# Side-chain replacements in a minibinder for a Myb/SANT-like protein

The target is a Myb/SANT-like domain-containing protein from Triticinae.

Target sequence: MEKVKEPKANWDSAAHTIFMNACVEEVRANNRNGGYLSDIGQANLHKKFNERSGRNYSTRQIKNRWGVCRSEYNTWKTLIQQASGLGRDEHTHTIAATNEWWALEIKAHPEAAKFRYAPLAEEEKMLDVFDTTC

Starting binder sequence: NKPIQEFVNDLFDYMYDYAFDLDEKIDKYAEKTGSKKAAKKLHKILKKAKIIFNKFIGMILLYFDEQEELEEERRKLQ

Predicted structure:
């Protein structure tokens, strides 16, 4: 029988922006180990996020958010590479591609459905944080 | 933004949150029983379930894109 669960983390746009700002700071401070933050970087990220957002998310929730963001960035990066020569939609700012192109892409990589009508949130910060780890 | 994109994003968010909770429950099971080998197996099964759920979400978006396209073609024939 479960008792009381830890409150679920809500990652709305405000929380995502605060998180990405703190991630950029740790990456620029060279507090990384390959595709992950070092122990010091992780501790700093956790402290900074909770102080700035006032949300009191756990270390586990912060680590999970890092992994989700990295996965979303890698999906977006692959999508951009496959869309070489295509521009951005003037209104949505996602990849300007035909319905047929998107259908083939989503069938092969279902995660790309997240970007059908919207680009990666905080795209420039995501690139700063995750592209340098690859 | 389009309502279908918001719906699809909500489904991905729910899946990520549920998978995260299940990963934690698997880890707690391993602590209680001392069964690290079983925990590794369960994490792999959960990973496969995430792939299936991603396909489900993708199919939902493609279904609604196709319906919108058919509706647009019907309007052009009038």
């Amino acid at each position: 029988m479960e008792k009381v669960k830890e409150p679920k983390a809500n990652w709305d746009s405000a929380a995502h922006t605060i998180f990405m700002n703190a991630c950029v700071e740790e990456v620029r401070a060279n507090n990384r180990n390959g595709g992950y933050l070092s122990d010091i970087g992780q501790a700093n990220l956790h402290k900074k996020f909770n102080e700035r957002s006032g949300r009191n998310y756990s270390t586990r929730q912060i680590k999970n958010r890092w992994g989700v963001c990295r996965s979303e960035y890698n999906t977006w990066k692959t999508l951009i590479q496959q869309a070489s020569g295509l521009g951005r939609d003037e209104h949505t700012h996602t990849i300007a591609a035909t319905n047929e192109w998107w259908a083939l892409e989503i069938k092969a990589h279902p995660e790309a459905a997240k970007f059908r009508y919207a680009p990666l949130a905080e795209e420039e910060k995501m690139l700063d944080v995750f592209d340098t780890t690859c | 933004n389009k309502p279908i994109q918001e719906f699809v994003n909500d489904l991905f968010d729910y899946m990520y949150d549920y998978a995260f909770d299940l990963d934690e429950k698997i880890d707690k099971y391993a602590e209680k029983t001392g069964s690290k080998k079983a925990a590794k197996k369960l994490h792999k099964i959960l990973k496969k379930a995430k792939i299936i759920f991603n396909k489900f979400i993708g199919m939902i978006l493609l279904y609604f894109d196709e319906q919108e396209e058919l509706e647009e073609e019907r309007r052009k024939l009038q």

Every structure and outcome here is a computed prediction, not a measurement.

## Round 1

Binder Leu61, in helix 2, rests against target Arg116. What follows from changing leucine 61 to tyrosine?

Result: The replacement is predicted to be severely damaging, and the starting design remains the current lead. No reliable bound arrangement emerges, so crowding by the larger ring is only a plausible explanation.

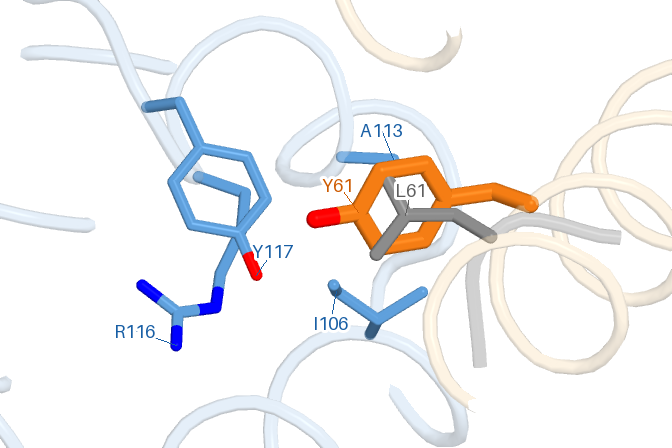
Leucine 61 to tyrosine, with the old side chain gray, the new one orange, and target Ile106, Ala113, Arg116 and Tyr117 blue. These views use one predicted model apiece and draw its polar contacts as dashes; the text goes by what most predictions agree on, which may be fewer bonds.

## Round 2

In helix 1, binder Ile4 touches target Tyr117. How does isoleucine 4 to phenylalanine fare?

Result: This is predicted to be highly damaging and is dropped. The binder cannot be placed with confidence. Both side chains are hydrophobic, so size or shape may be the problem.

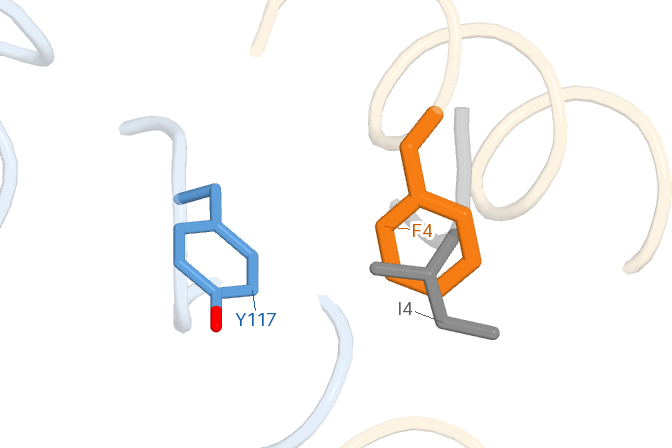
Isoleucine 4 to phenylalanine, beside target Tyr117.

## Round 3

Binder Lys55 contacts target Pro110, while binder Asp65 forms a salt bridge with target Arg116 and a hydrogen bond with Tyr117. What if lysine 55 to glutamate accompanies aspartate 65 to tyrosine?

Result: The pair is predicted to be very damaging and is discarded. With no trustworthy model of the complex, the charge reversal at 55 and the bulky, neutral ring at 65 both remain suspects.

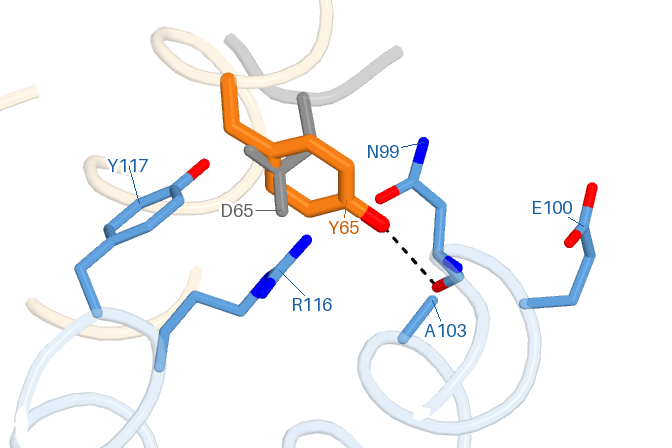
Aspartate 65 to tyrosine, with target Asn99, Glu100, Ala103, Arg116 and Tyr117.

## Round 4

Binder Glu24, in helix 1, pairs with the charge of target Arg60, and binder Leu61 touches target Arg116. What do glutamate 24 to tryptophan and leucine 61 to glutamine do together?

Result: They are predicted to be strongly damaging, and neither is kept. Trp24 touches target Arg60 without a salt bridge, Gln61 meets target Ala113 and Arg116, and binder Val8 loses target Ala113. A polar amide may suit position 61 poorly, but the replacements cannot be judged separately.

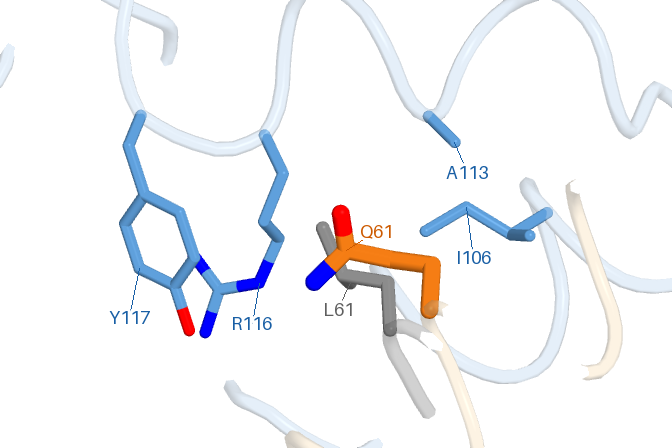
Leucine 61 to glutamine, with target Ile106, Ala113, Arg116 and Tyr117.

## Round 5

Binder Asp13, in helix 1, only grazes target Lys114. What is the effect of aspartate 13 to glutamate?

Result: The replacement is predicted to be advantageous, and this design becomes the current lead. Glu13 forms a salt bridge with target Arg65, despite lying near the target's acidic Glu72. The extra methylene probably supplies the reach.

Binder Tyr16 also gains a hydrogen bond to target Glu72. Target Arg60 gains a backbone hydrogen bond with binder Phe20 but loses its salt bridge to binder Glu24.

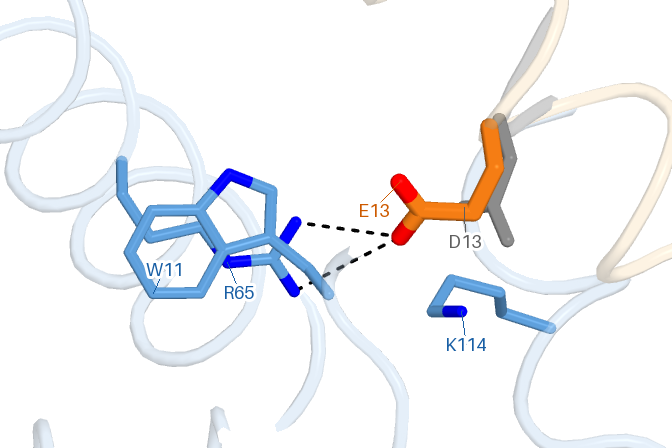
Aspartate 13 to glutamate, with target Trp11, Arg65 and Lys114.

## Round 6

In helix 2, binder Asn54 brushes target Pro110 and Glu111, and binder Leu61 now contacts target Ala113 and Arg116. How does asparagine 54 to phenylalanine fare with leucine 61 to valine?

Result: Predicted to be advantageous, both replacements join Glu13 in the current lead. Phe54 lies against target Pro110 and Glu111. Val61 nestles among target Ile106, Ala113, Arg116 and Tyr117, with a backbone hydrogen bond to Tyr117. Better nonpolar packing is a likely reason, though neither replacement can be credited alone.

Along helix 1, Gln5 reaches target Ala118, Val8 meets target Tyr117, and Asn9 hydrogen-bonds to target Lys114. Binder Lys2 loses target Tyr117, and Gln5 gives up hydrogen bonds to the target backbone at Ala113 and Lys114.

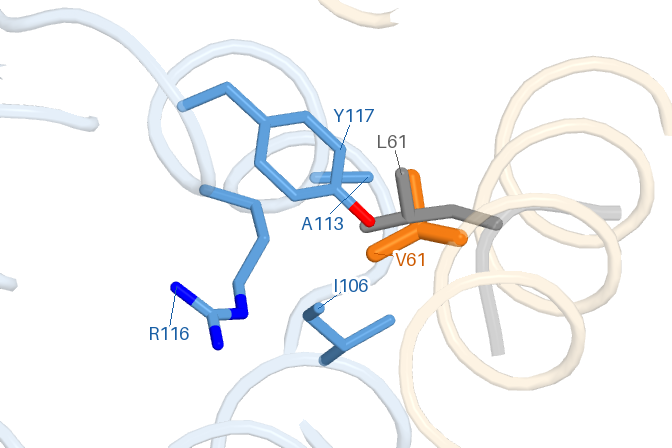
Leucine 61 to valine, with target Ile106, Ala113, Arg116 and Tyr117.

## Round 7

Binder Gly58, in helix 2, makes scant contact with target Ile106 and Ala113. Does glycine 58 to alanine matter?

Result: It is predicted to be tolerated, without gain, so glycine stays. The new methyl touches target Pro110 while binder Val61 loses target Ile106, changes that may cancel.

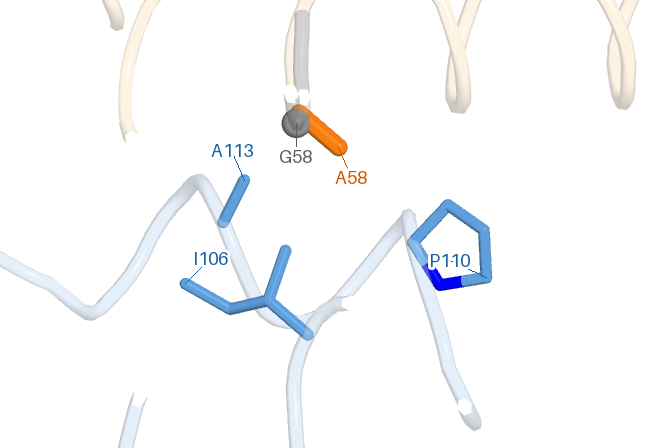
Glycine 58 to alanine, with target Ile106, Pro110 and Ala113.

## Round 8

Binder Phe20, in helix 1, lies against target Glu6, Arg60, Gln61 and Asn64. What does phenylalanine 20 to tyrosine do?

Result: Tyrosine is predicted to be tolerated, leaving the current lead unchanged. It keeps those neighbors and hydrogen-bonds to target Glu6, though the backbone bond to Arg60 goes. Binder Asp27 gains a salt bridge with target Arg60. The shared ring seems to matter more than these polar exchanges.

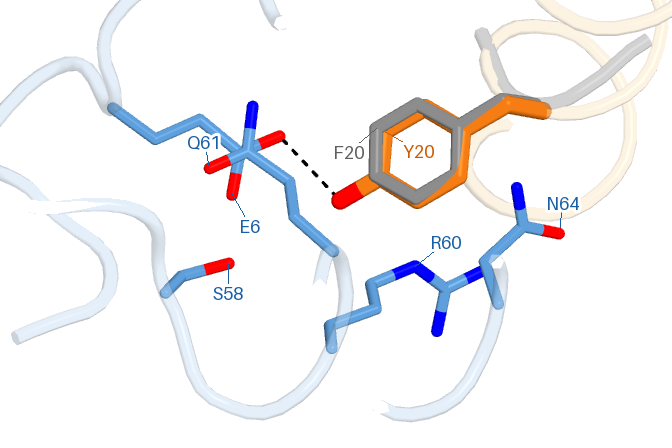
Phenylalanine 20 to tyrosine, with target Glu6, Arg60, Gln61 and Asn64.

## Round 9

Binder Glu24 now touches target Arg60 and sits near the like charge of target Glu6. What comes of glutamate 24 to serine?

Result: The change is predicted to be tolerated, with no benefit, and is not adopted. Ser24 hardly reaches target Arg60, so reduced repulsion may offset lost contact.

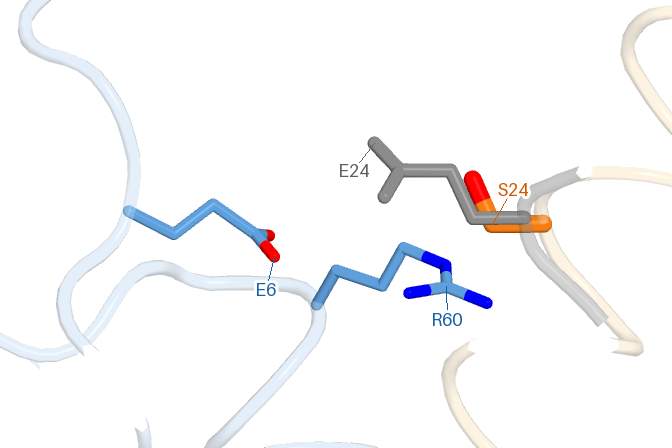
Glutamate 24 to serine, with target Glu6 and Arg60.

## Round 10

In helix 2, binder Asp65 touches target Asn99 and keeps its polar links to Arg116 and Tyr117. How does aspartate 65 to tryptophan compare?

Result: Tryptophan is predicted to be damaging, so aspartate stays. Trp65 touches target Asn99 and Arg116 but makes neither polar link. Binder Gln5, Asn9 and Glu69 lose contacts with target Ala118, Lys114 and Asn99, respectively, while binder Val8 gains target Lys114. Bulk without hydrogen bonding probably fits this polar site poorly.

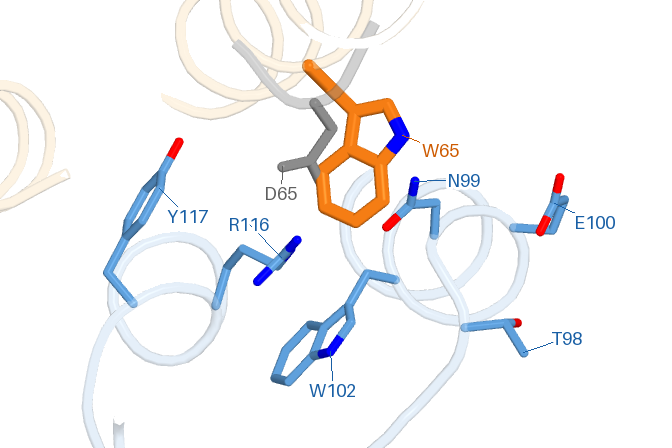
Aspartate 65 to tryptophan, with target Asn99, Trp102, Arg116 and Tyr117.

## Round 11

Binder Gln5 leans on target Ala118. What happens with glutamine 5 to histidine?

Result: This replacement is predicted to be tolerated and leaves the current lead in place. His5 makes the same contact, which apparently does not require an amide.

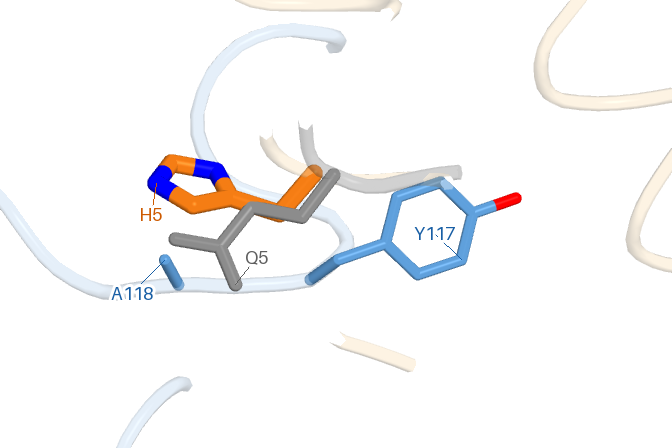
Glutamine 5 to histidine, with target Tyr117 and Ala118.

## Round 12

The ring of binder Phe20 spans target Glu6, Arg60, Gln61 and Asn64. What about phenylalanine 20 to threonine?

Result: Threonine is predicted to be damaging and is set aside. Of those neighbors it keeps only Asn64, now with a hydrogen bond. Binder Glu24 regains its salt bridge to target Arg60, but these polar gains apparently cannot replace the ring's broad coverage.

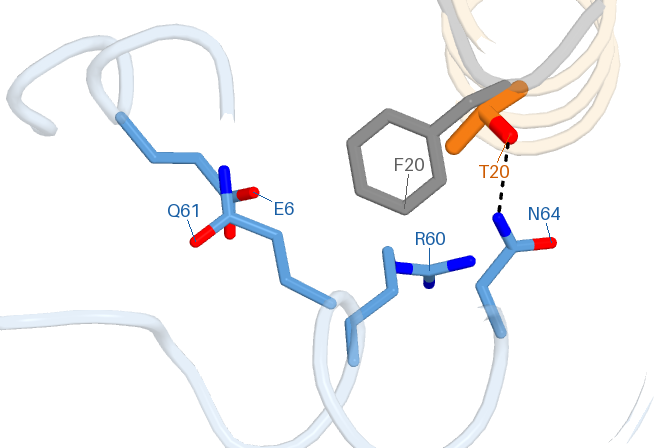
Phenylalanine 20 to threonine, with target Glu6, Arg60, Gln61 and Asn64.

## Round 13

Binder Asp65 bridges to target Arg116 and hydrogen-bonds to Tyr117. What does aspartate 65 to histidine bring?

Result: Histidine is predicted to be tolerated, though it does not displace the current lead. It touches target Asn99 and hydrogen-bonds to Arg116, but has no bond to Tyr117. Binder Glu68 bonds to target Asn99 as binder Glu69 loses it, and binder Leu62 loses target Lys107. A modestly sized polar partner for Arg116 may suffice without a negative charge.

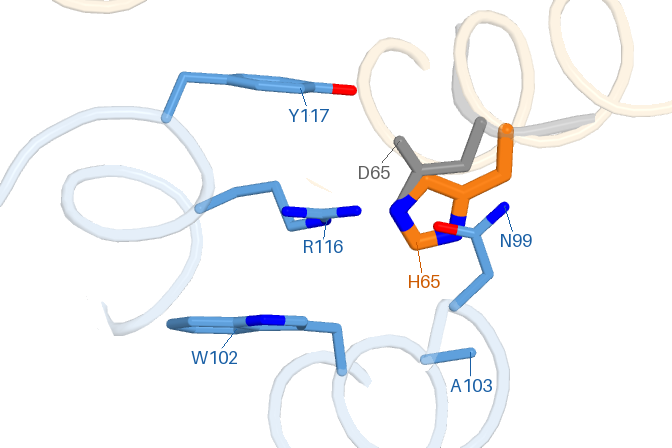
Aspartate 65 to histidine, with target Asn99, Ala103, Arg116 and Tyr117.

## Round 14

Binder Phe54 covers target Pro110 and Glu111. How does phenylalanine 54 to leucine fare?

Result: The swap is predicted to be tolerated, with little difference, and Phe54 is retained. Leucine keeps both contacts, suggesting that a nonaromatic hydrophobic group serves equally well.

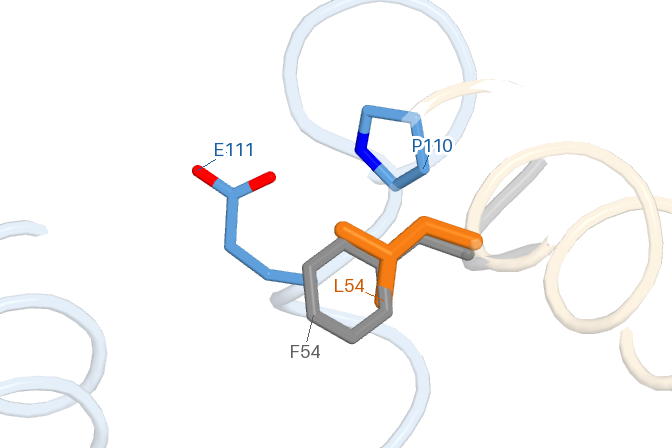
Phenylalanine 54 to leucine, with target Pro110 and Glu111.

## Round 15

Binder Ile4 still sits against target Tyr117. What follows from isoleucine 4 to valine?

Result: Valine is predicted to be tolerated but offers no improvement, so Ile4 stays. The contact survives, and a compact, branched side chain seems to be enough.

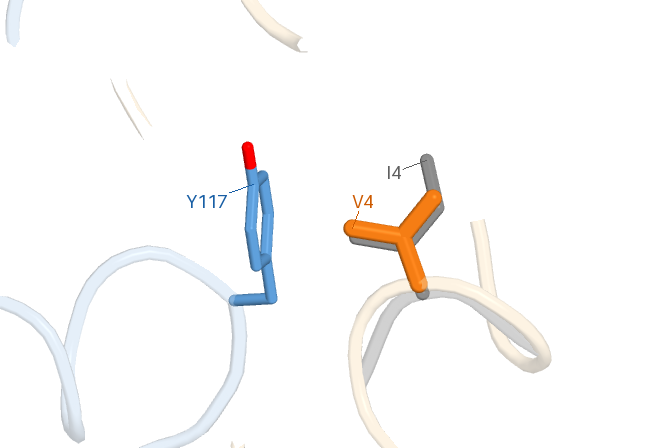
Isoleucine 4 to valine, beside target Tyr117.

## Round 16

In helix 2, binder Leu62 contacts target Ala103 and Lys107. What does leucine 62 to valine change?

Result: It is predicted to be tolerated, and the current lead stands. Val62 reaches only target Ala103, so the Lys107 contact appears dispensable.

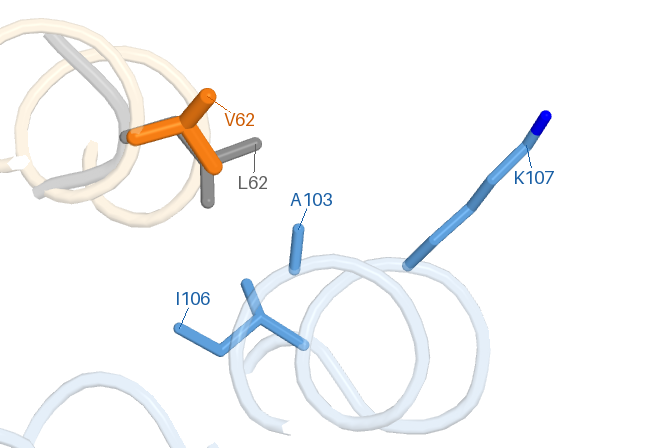
Leucine 62 to valine, with target Ala103, Ile106 and Lys107.

## Round 17

Binder Gly58 skims target Ile106 and Ala113, while binder Leu62 meets target Ala103 and Lys107. What if glycine 58 to alanine is combined with leucine 62 to isoleucine?

Result: The combination is predicted to be tolerated, without an advantage, and is not kept. Ala58 touches target Pro110, Ile62 preserves leucine's contacts, and binder Asp65 gains a backbone hydrogen bond with target Asn99. These conservative changes probably leave the fit much the same.

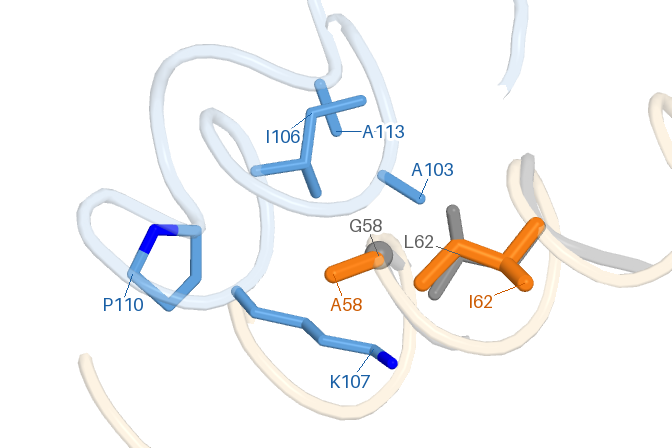
Leucine 62 to isoleucine and glycine 58 to alanine, with target Ala103, Ile106, Lys107, Pro110 and Ala113.

## The best design

The best design comes from round 6 and carries aspartate 13 to glutamate, asparagine 54 to phenylalanine and leucine 61 to valine. It is predicted to be far better than the start, with a confidently modelled interface.

Final binder sequence: NKPIQEFVNDLFEYMYDYAFDLDEKIDKYAEKTGSKKAAKKLHKILKKAKIIFFKFIGMIVLYFDEQEELEEERRKLQ

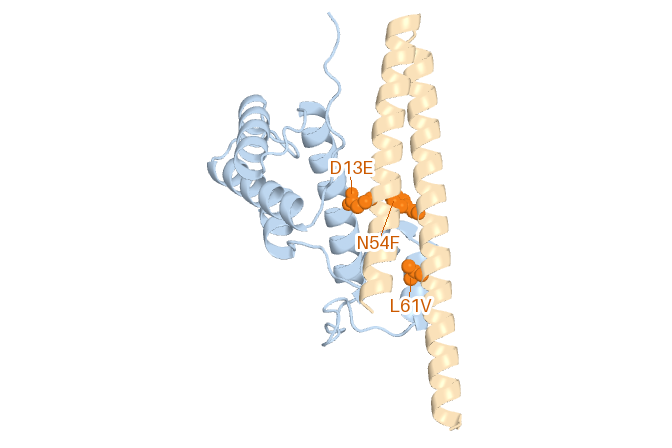
The whole final complex, with the target pale blue, the binder pale orange, and side chains that differ from the start as orange spheres.

## What the predictions favor

On binder helix 1, the predictions favor isoleucine or valine at 4 against target Tyr117, glutamate at 13 to reach target Arg65, and an aromatic ring at 20 across target Glu6, Arg60, Gln61 and Asn64. Binder Phe12 and Tyr16 also line the interface but are untested.

On helix 2, they favor valine at 61, between target Ile106 and Tyr117, together with phenylalanine or leucine at 54 over target Pro110. Position 65 suits aspartate or histidine, each a polar partner for target Arg116. Binder positions 5, 24, 58 and 62 accept modest changes without gain.

The predictions argue against large rings at binder positions 4, 61 and 65, and against shrinking 20 to threonine. Glutamate 55, tyrosine 65, tryptophan 24 and glutamine 61 appear only in damaging pairs, so their individual costs are unknown.